The target is a cystatin domain-containing protein from Percomorphaceae.

Target sequence: MMGLRTLLLVSLFAALEPMLAAGSHRGRSMPGSPVNISREDRGLRRAVLAAAQFFNNQSNDAFLFKPSAVLGAQRQIIKGIRYFVDLEISRTVCRKRDDNNSNLSSCDLQPAGRLQQTIQCHTEVWVISWQNATRTQVFHCRA

Starting minibinder: NDDKDLKEFQKYLNDQKKKVEKNSKDKGSKKYKDAMEDLMELKEEFYAFKAQHEAEKKLEQKQQ

In silico complex, binder last:
Amino acid sequence: MMGLRTLLLVSLFAALEPMLAAGSHRGRSMPGSPVNISREDRGLRRAVLAAAQFFNNQSNDAFLFKPSAVLGAQRQIIKGIRYFVDLEISRTVCRKRDDNNSNLSSCDLQPAGRLQQTIQCHTEVWVISWQNATRTQVFHCRA
Amino acid sequence: NDDKDLKEFQKYLNDQKKKVEKNSKDKGSKKYKDAMEDLMELKEEFYAFKAQHEAEKKLEQKQQ
């Protein structure tokens, strides 16, 4: 009597767990779903530079900002690629009036001191490379 | 439409293949390595887009 009840309980747990685990391993990443990407992804690097340029065009700061860290990133393949990025942007030594916004990578970051500033931001950038199109669709920062 | 987009994308992919070939004389160069990385990423994007397009066409044919 006890052995039969124990066998049934063990069998039910064993049968349910493998089926649930097997189901959970299928269909994890579908085409067109956002997936995590490396911070070193070349398309991502270009996208975050474009987003920083967008920020600088809207900013009233005397200096240009550039990407200084990627905190997390995803991409979604659609018509083109949409990047979802949490990043830090930091003030550089390049002045906005000197028109270096197209070449942010050449701008050194402000050294530690009164002019140093780093801002955490979220951005979403849509790139259609075969149409030479880049659009920063979302860009907002924490105060 | 998606057919036109697919043709434009194919042409762009072919142009990037030519860029890799143009730089193939020095395969150790940064220029060649960057072009190859860009091409490999572009191929992934192209075939995902093409697969979505073909799936959408099959659904449209079923509804007709």

Every structure and every change in binding described here is computed, not measured.

The first trial pairs two binder edits, E8V and D34Q. E8, on the first helix, only grazes the target's W130 and Q131, while D34, on the second, rests against the target's R42 and forms a salt bridge with it. With both edits present, predicted binding appears diminished.

V8 still grazes W130, and Q34 stays against R42 without the salt bridge. The binder also shifts, and its A48 leaves the target's I77. Losing the charge pair is a plausible cause, though the two edits can't be separated. The starting design stays.

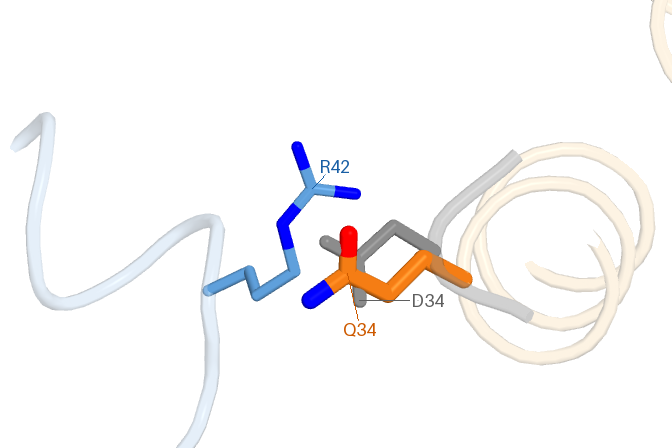
D34Q beside the target's R42, with the old side chain in gray, the new one in orange and the target in blue. Here and below, any dashes link polar atoms that lie close in one sampled model; only those that persist from model to model count as bonds in the text.

Next comes F9A, which trims a phenylalanine lying against the target's W130 down to a methyl group. For this edit, predicted binding is higher.

A9 still touches W130, and the gains turn up on the other helix. The binder's E41 forms a salt bridge with the target's R46, and its E45 hydrogen bonds to both the backbone and side chain of the target's S129. The bulky ring may have kept the second helix from settling into place. F9A is carried forward.

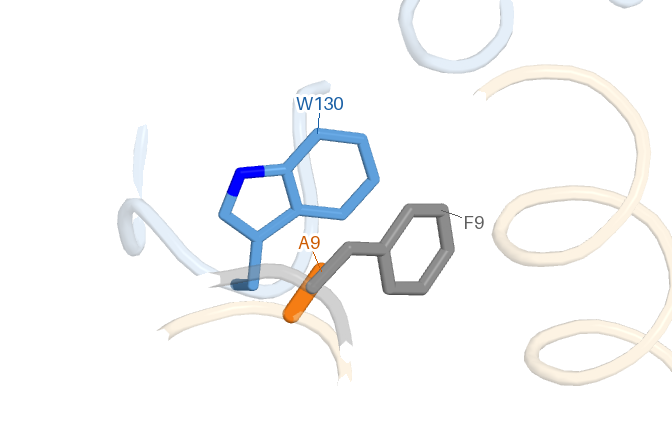
F9A next to the target's W130.

D2L and D34I replace two binder aspartates with hydrophobic residues. D2 brushes the target's K79, and D34 holds its salt bridge to R42. Think of this pair as a predicted downgrade from the best design so far.

L2 finds no lasting contact, and I34 hardly reaches R42. Both trials that remove the charge at position 34 lose ground, which suggests that it matters, although each includes another edit.

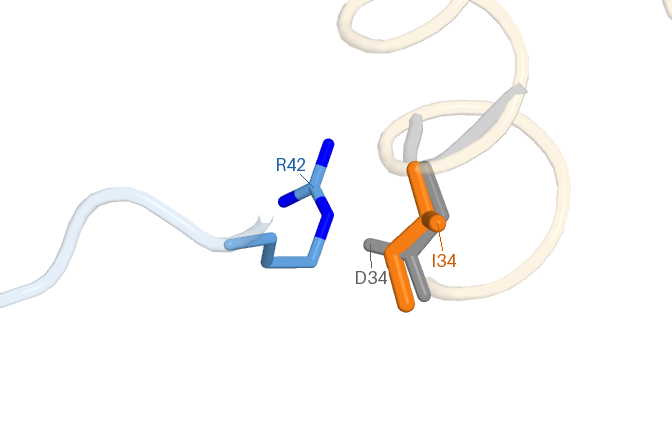
D34I and the target's R42, with the old binder overlaid on the new pose.

E37I changes another binder residue that leans on the target's R42. The prediction flags this one as probably looser than the best design so far.

I37 leans on R42 too, so the contacts don't explain the drop. A glutamate may simply be a better neighbor for a positively charged arginine, even without a salt bridge.

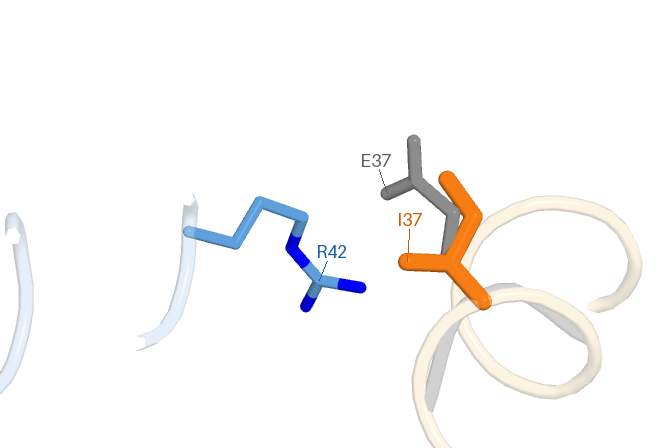
E37I and the target's R42, with the old binder overlaid on the new pose.

The next trial combines A9Y and F49L. The binder's A9 touches the target's W130, and its F49 lies against both K79 and W130. In the presence of these edits, modelled binding appears greatly diminished.

The binder can no longer be placed reliably on the target, so there are no new contacts to read. Tyrosine may crowd position 9, leucine may cover less of the tryptophan than phenylalanine does, or both.

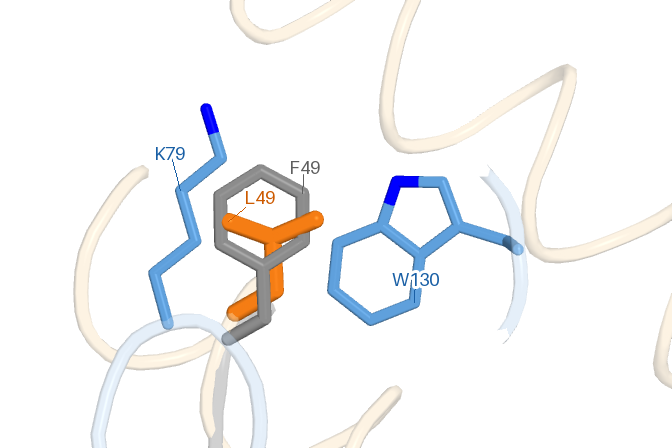
F49L with the target's K79 and W130, the variant superimposed on the earlier design's pose.

A9K and Y12F both sit on the binder's first helix, where A9 meets the target's W130 and Y12 meets S129 and W130. For this pair, computed binding is much lower.

Again, no trustworthy arrangement emerges. Lysine puts a long, charged chain where a methyl group fits, while phenylalanine removes the tyrosine's hydroxyl. The first looks more disruptive, but the trial doesn't isolate it.

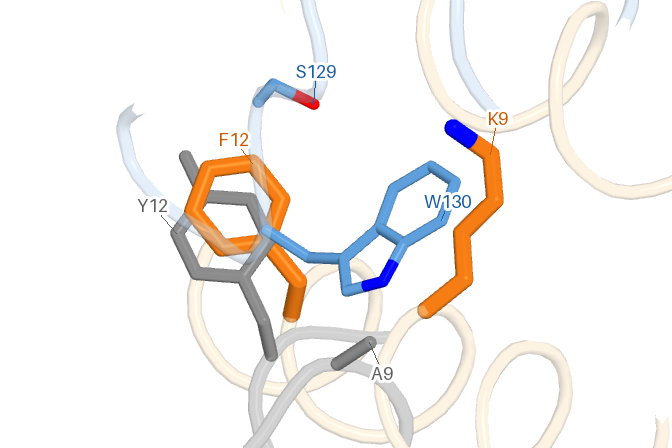
Y12F and A9K near the target's S129 and W130.

D38T and E45D alter the binder's second helix. D38 forms salt bridges with the target's R42 and R46. E45 lies against the target's G80, I81 and W130 while hydrogen bonding to S129. Consider the combination a large downgrade to predicted binding.

T38 has no stable partner. D45 pairs with R46 and keeps I81 and the S129 side chain, but loses G80, W130 and the bond to the S129 backbone. The binder shifts, bringing its L42 onto S129 and W130 and taking its Y12 off S129. The new contacts apparently can't replace what D38's charge and E45's reach provide.

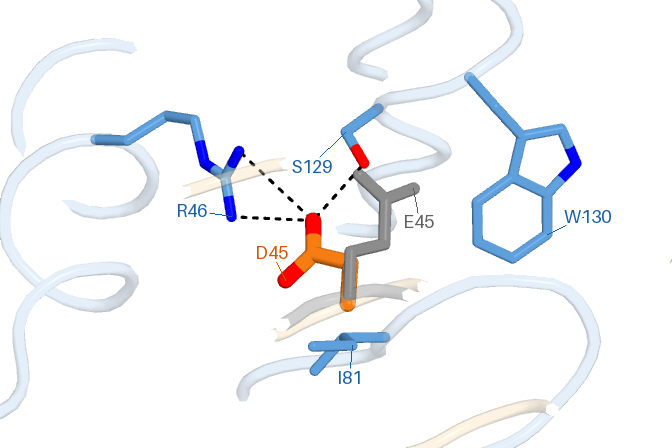
E45D among the target's R46, I81, S129 and W130, with the old binder overlaid on the new pose.

E37R and E45M replace the binder glutamates that rest on the target's R42 and bond to its S129, respectively. This pair is flagged in the prediction as probably far looser than the best design so far.

The structure is too uncertain to interpret, but chemistry offers two suspects. Arginine brings a positive charge toward R42, and methionine, though similar to glutamate in length, is a poor hydrogen bond acceptor.

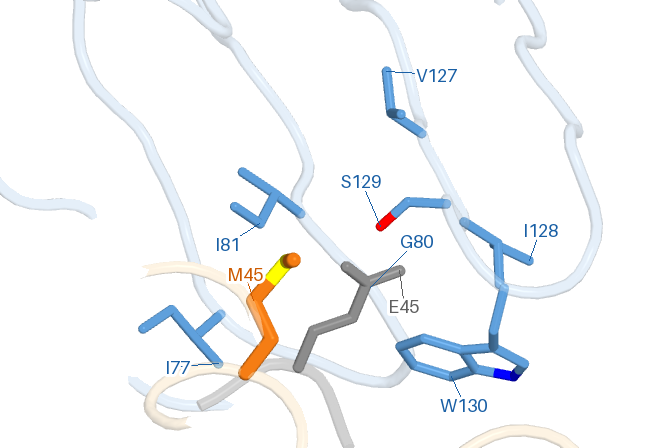
E45M with target residues including G80, I81, S129 and W130.

A9F restores the binder's original phenylalanine beside the target's W130, and Q61K changes a residue with no consistent target contact. With these two in place, predicted binding appears diminished.

F9 touches W130, and K61 stays out of the interface. The binder shifts and loses exactly what F9A gained: the salt bridge from its E41 to R46 and the hydrogen bonds from its E45 to S129. That reversal supports the idea that a small residue at position 9 lets the second helix engage.

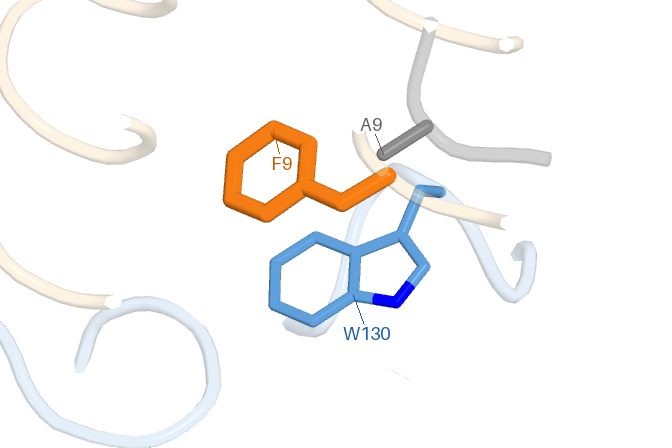
A9F against the target's W130.

D38H, tried alone, replaces the binder aspartate that bridges the target's R42 and R46. For D38H, expected binding is lower.

H38 keeps no lasting hold on the target, and the binder moves. Histidine is mostly uncharged at neutral pH, so it is probably a poor substitute for a carboxylate between two arginines. Threonine loses contact here too, which fits that reading.

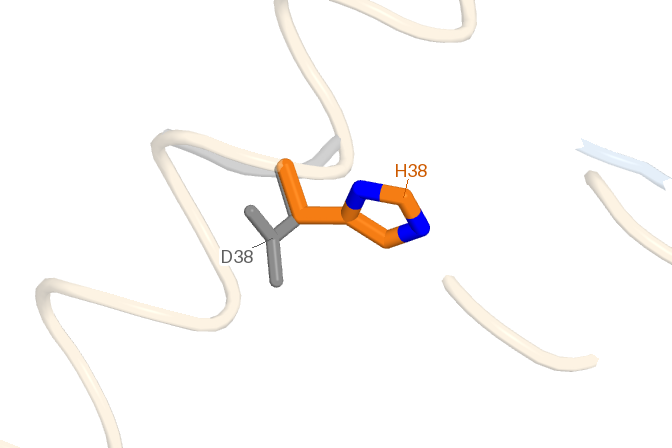
D38H, with the old binder overlaid on the new pose and no target residue near enough to draw.

E45Y puts an aromatic ring where the binder's glutamate touches the target's G80, I81 and W130 and bonds to S129. Think of it as a major downgrade to modelled binding.

Y45 keeps that packing, adds I77 and hydrogen bonds to the backbone of I78, but the S129 bonds are gone. As the binder shifts, its F49 and Q52 gain contacts with I77, while its D5, A9 and Y12 lose contacts along the target's S129 to Q131. The larger side chain seems to draw the binder away from a patch worth more than the one it gains.

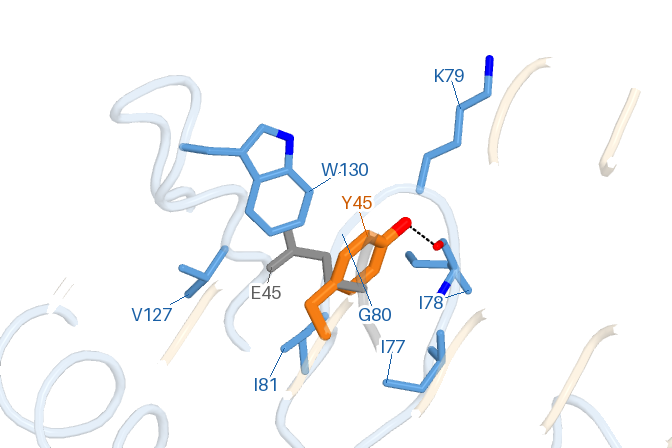
E45Y with the target's I77 to I81, V127 and W130.

E44K reverses the charge of the binder residue that forms a salt bridge with the target's R75. It earns a predicted flag of probably much looser than the best design so far.

K44 now places a positive charge near R75, and the binder's E41 loses its salt bridge to R46. Turning attraction into repulsion is the likely cause.

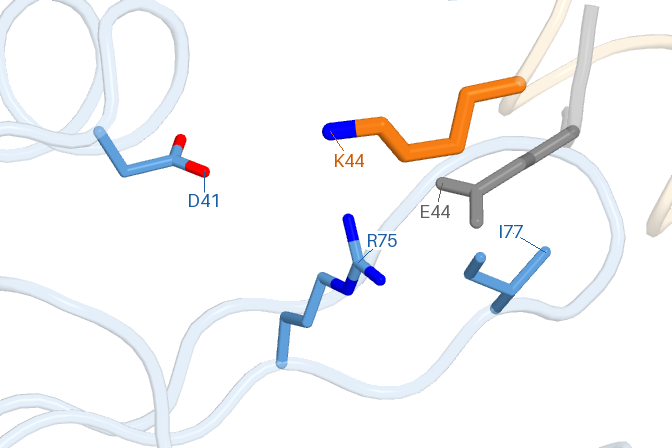
E44K near the target's D41, R75 and I77.

E8I and A9R change neighbors on the binder's first helix, where E8 skims the target's W130 and A9 sits against it. In their presence, computed binding appears sharply diminished.

No dependable pose results. E8I may contribute, but every variant with something larger than alanine at position 9 has fared worse, which points to limited room there.

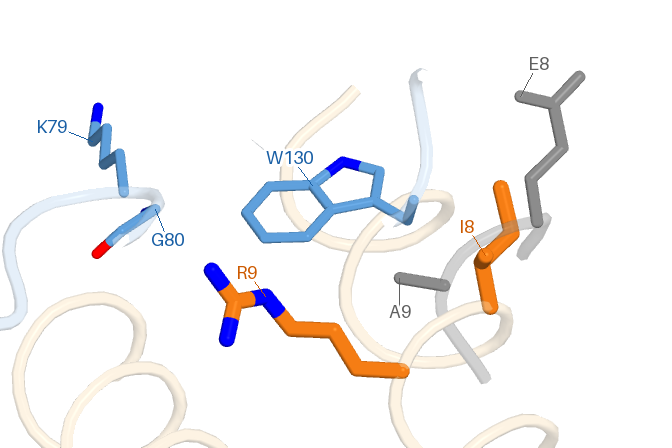
A9R and E8I with the target's K79, G80 and W130.

E8R comes paired with A55E. The binder's E8 makes only glancing contact with the target's W130, and its A55 has no regular target partner. For this pair, predicted binding is much higher.

R8 now lies against W130, while E55 stays off the target. The binder's E37 also gains a hydrogen bond to the backbone of R42, despite coming near the target's negatively charged D41. Arginine's flat, positive tip suits a tryptophan ring, making E8R the easier edit to explain, though A55E could help through the helix or overall charge. Both edits join F9A in the best design so far.

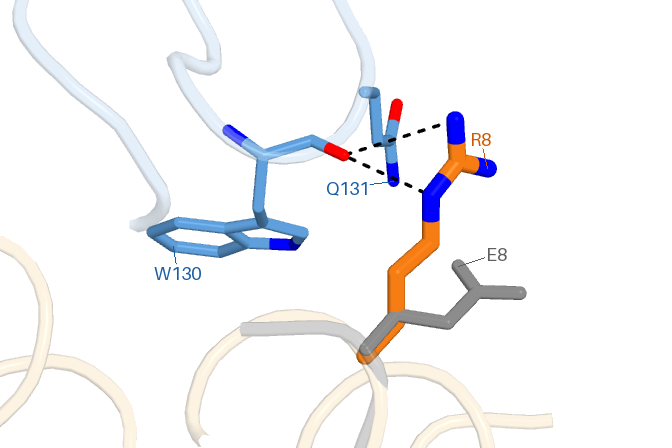
E8R beside the target's W130 and Q131.

E41K and E44G remove two acids from the binder's second helix. E41 now bridges the target's R46 and R75, touches I81 and hydrogen bonds to Y83, but sits near the like charge of the target's D41. E44 pairs with R75 and rests on I77. Count these edits as a steep downgrade to predicted binding.

K41 forms a salt bridge with the target's D41 but gives up the other contacts, G44 holds nothing, and the binder shifts. Relieving the repulsion probably can't repay the lost arginine pairings, and glycine may also weaken the helix.

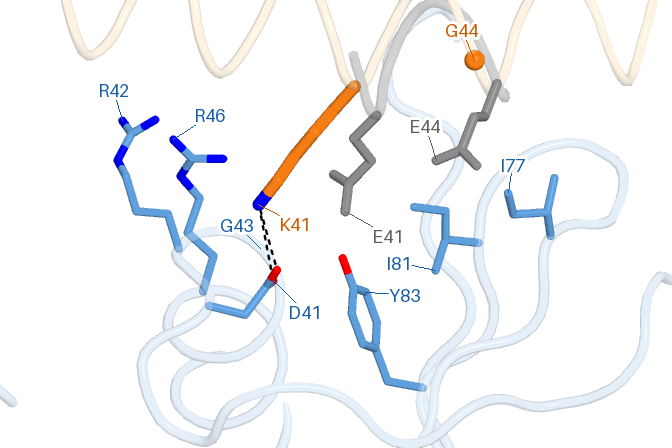
E41K and E44G with target residues including D41, R46, I77, I81 and Y83.

E37L and D38E both face the target's R42. The binder's E37 touches it and bonds to its backbone, while D38 forms salt bridges with it and R46. The prediction flags the pair as probably looser than the best design so far.

L37 keeps the packing without the hydrogen bond, and E38 pairs only with R42. The binder's E41 also loses R75, I81 and Y83. Either edit could be responsible, but the lost R46 pairing suggests that length matters at position 38 as well as charge.

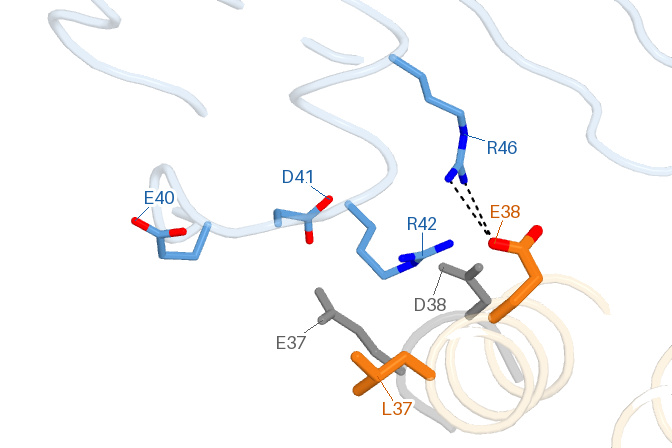
E37L and D38E with the target's E40, D41, R42 and R46.

R8A and E45K remove the binder arginine lying on the target's W130 and reverse the charge of the glutamate bonded to S129. With both present, predicted binding appears greatly diminished.

The binder's placement is too uncertain to give contacts. Alanine probably gives up the tryptophan packing, and lysine can't accept the hydrogen bonds that glutamate does.

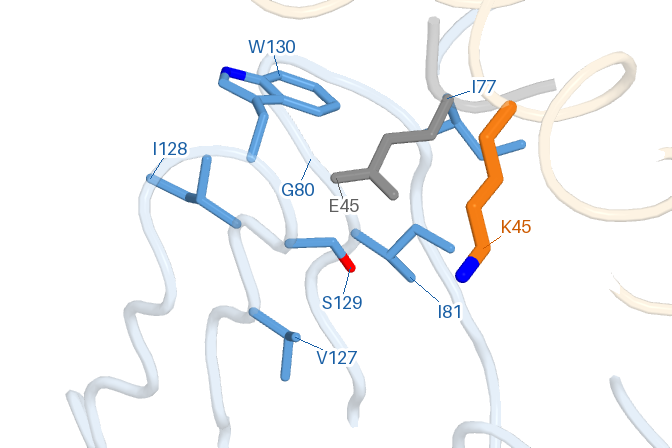
E45K with target residues including G80, I81, S129 and W130.

The best design overall carries E8R, F9A and A55E. It is predicted to bind far better than the starting design, and its interface is modelled with confidence.

Final sequence: NDDKDLKRAQKYLNDQKKKVEKNSKDKGSKKYKDAMEDLMELKEEFYAFKAQHEEEKKLEQKQQ

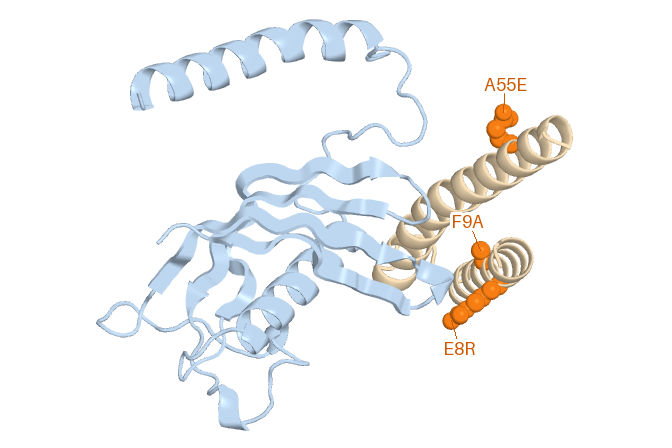
The final complex, with the target in pale blue, the binder in pale orange and the side chains changed by E8R, F9A and A55E as orange spheres.

So what does this target want? The predictions favor a close fit around its W130, supplied by the binder's D5, R8, A9, Y12, E45 and F49, with D2 and D5 pairing with the target's K79. Position 9 does best small, and arginine looks well suited to position 8, though it is only tested alongside A55E. Position 45 favors glutamate, which has the reach and the acceptor atoms to bond to both the backbone and side chain of the target's S129.

The predictions also favor an acidic face on the second helix, where D34, E37, D38, E41 and E44 meet the target's R42, R46 and R75. Single edits support the acids at 37, 38 and 44, while the case for 34 and 41 rests on paired edits. The changes that fare poorly, and so are the ones to avoid, are neutral or positive replacements along that face, added bulk at position 9, and swaps of E45, even those that create new contacts.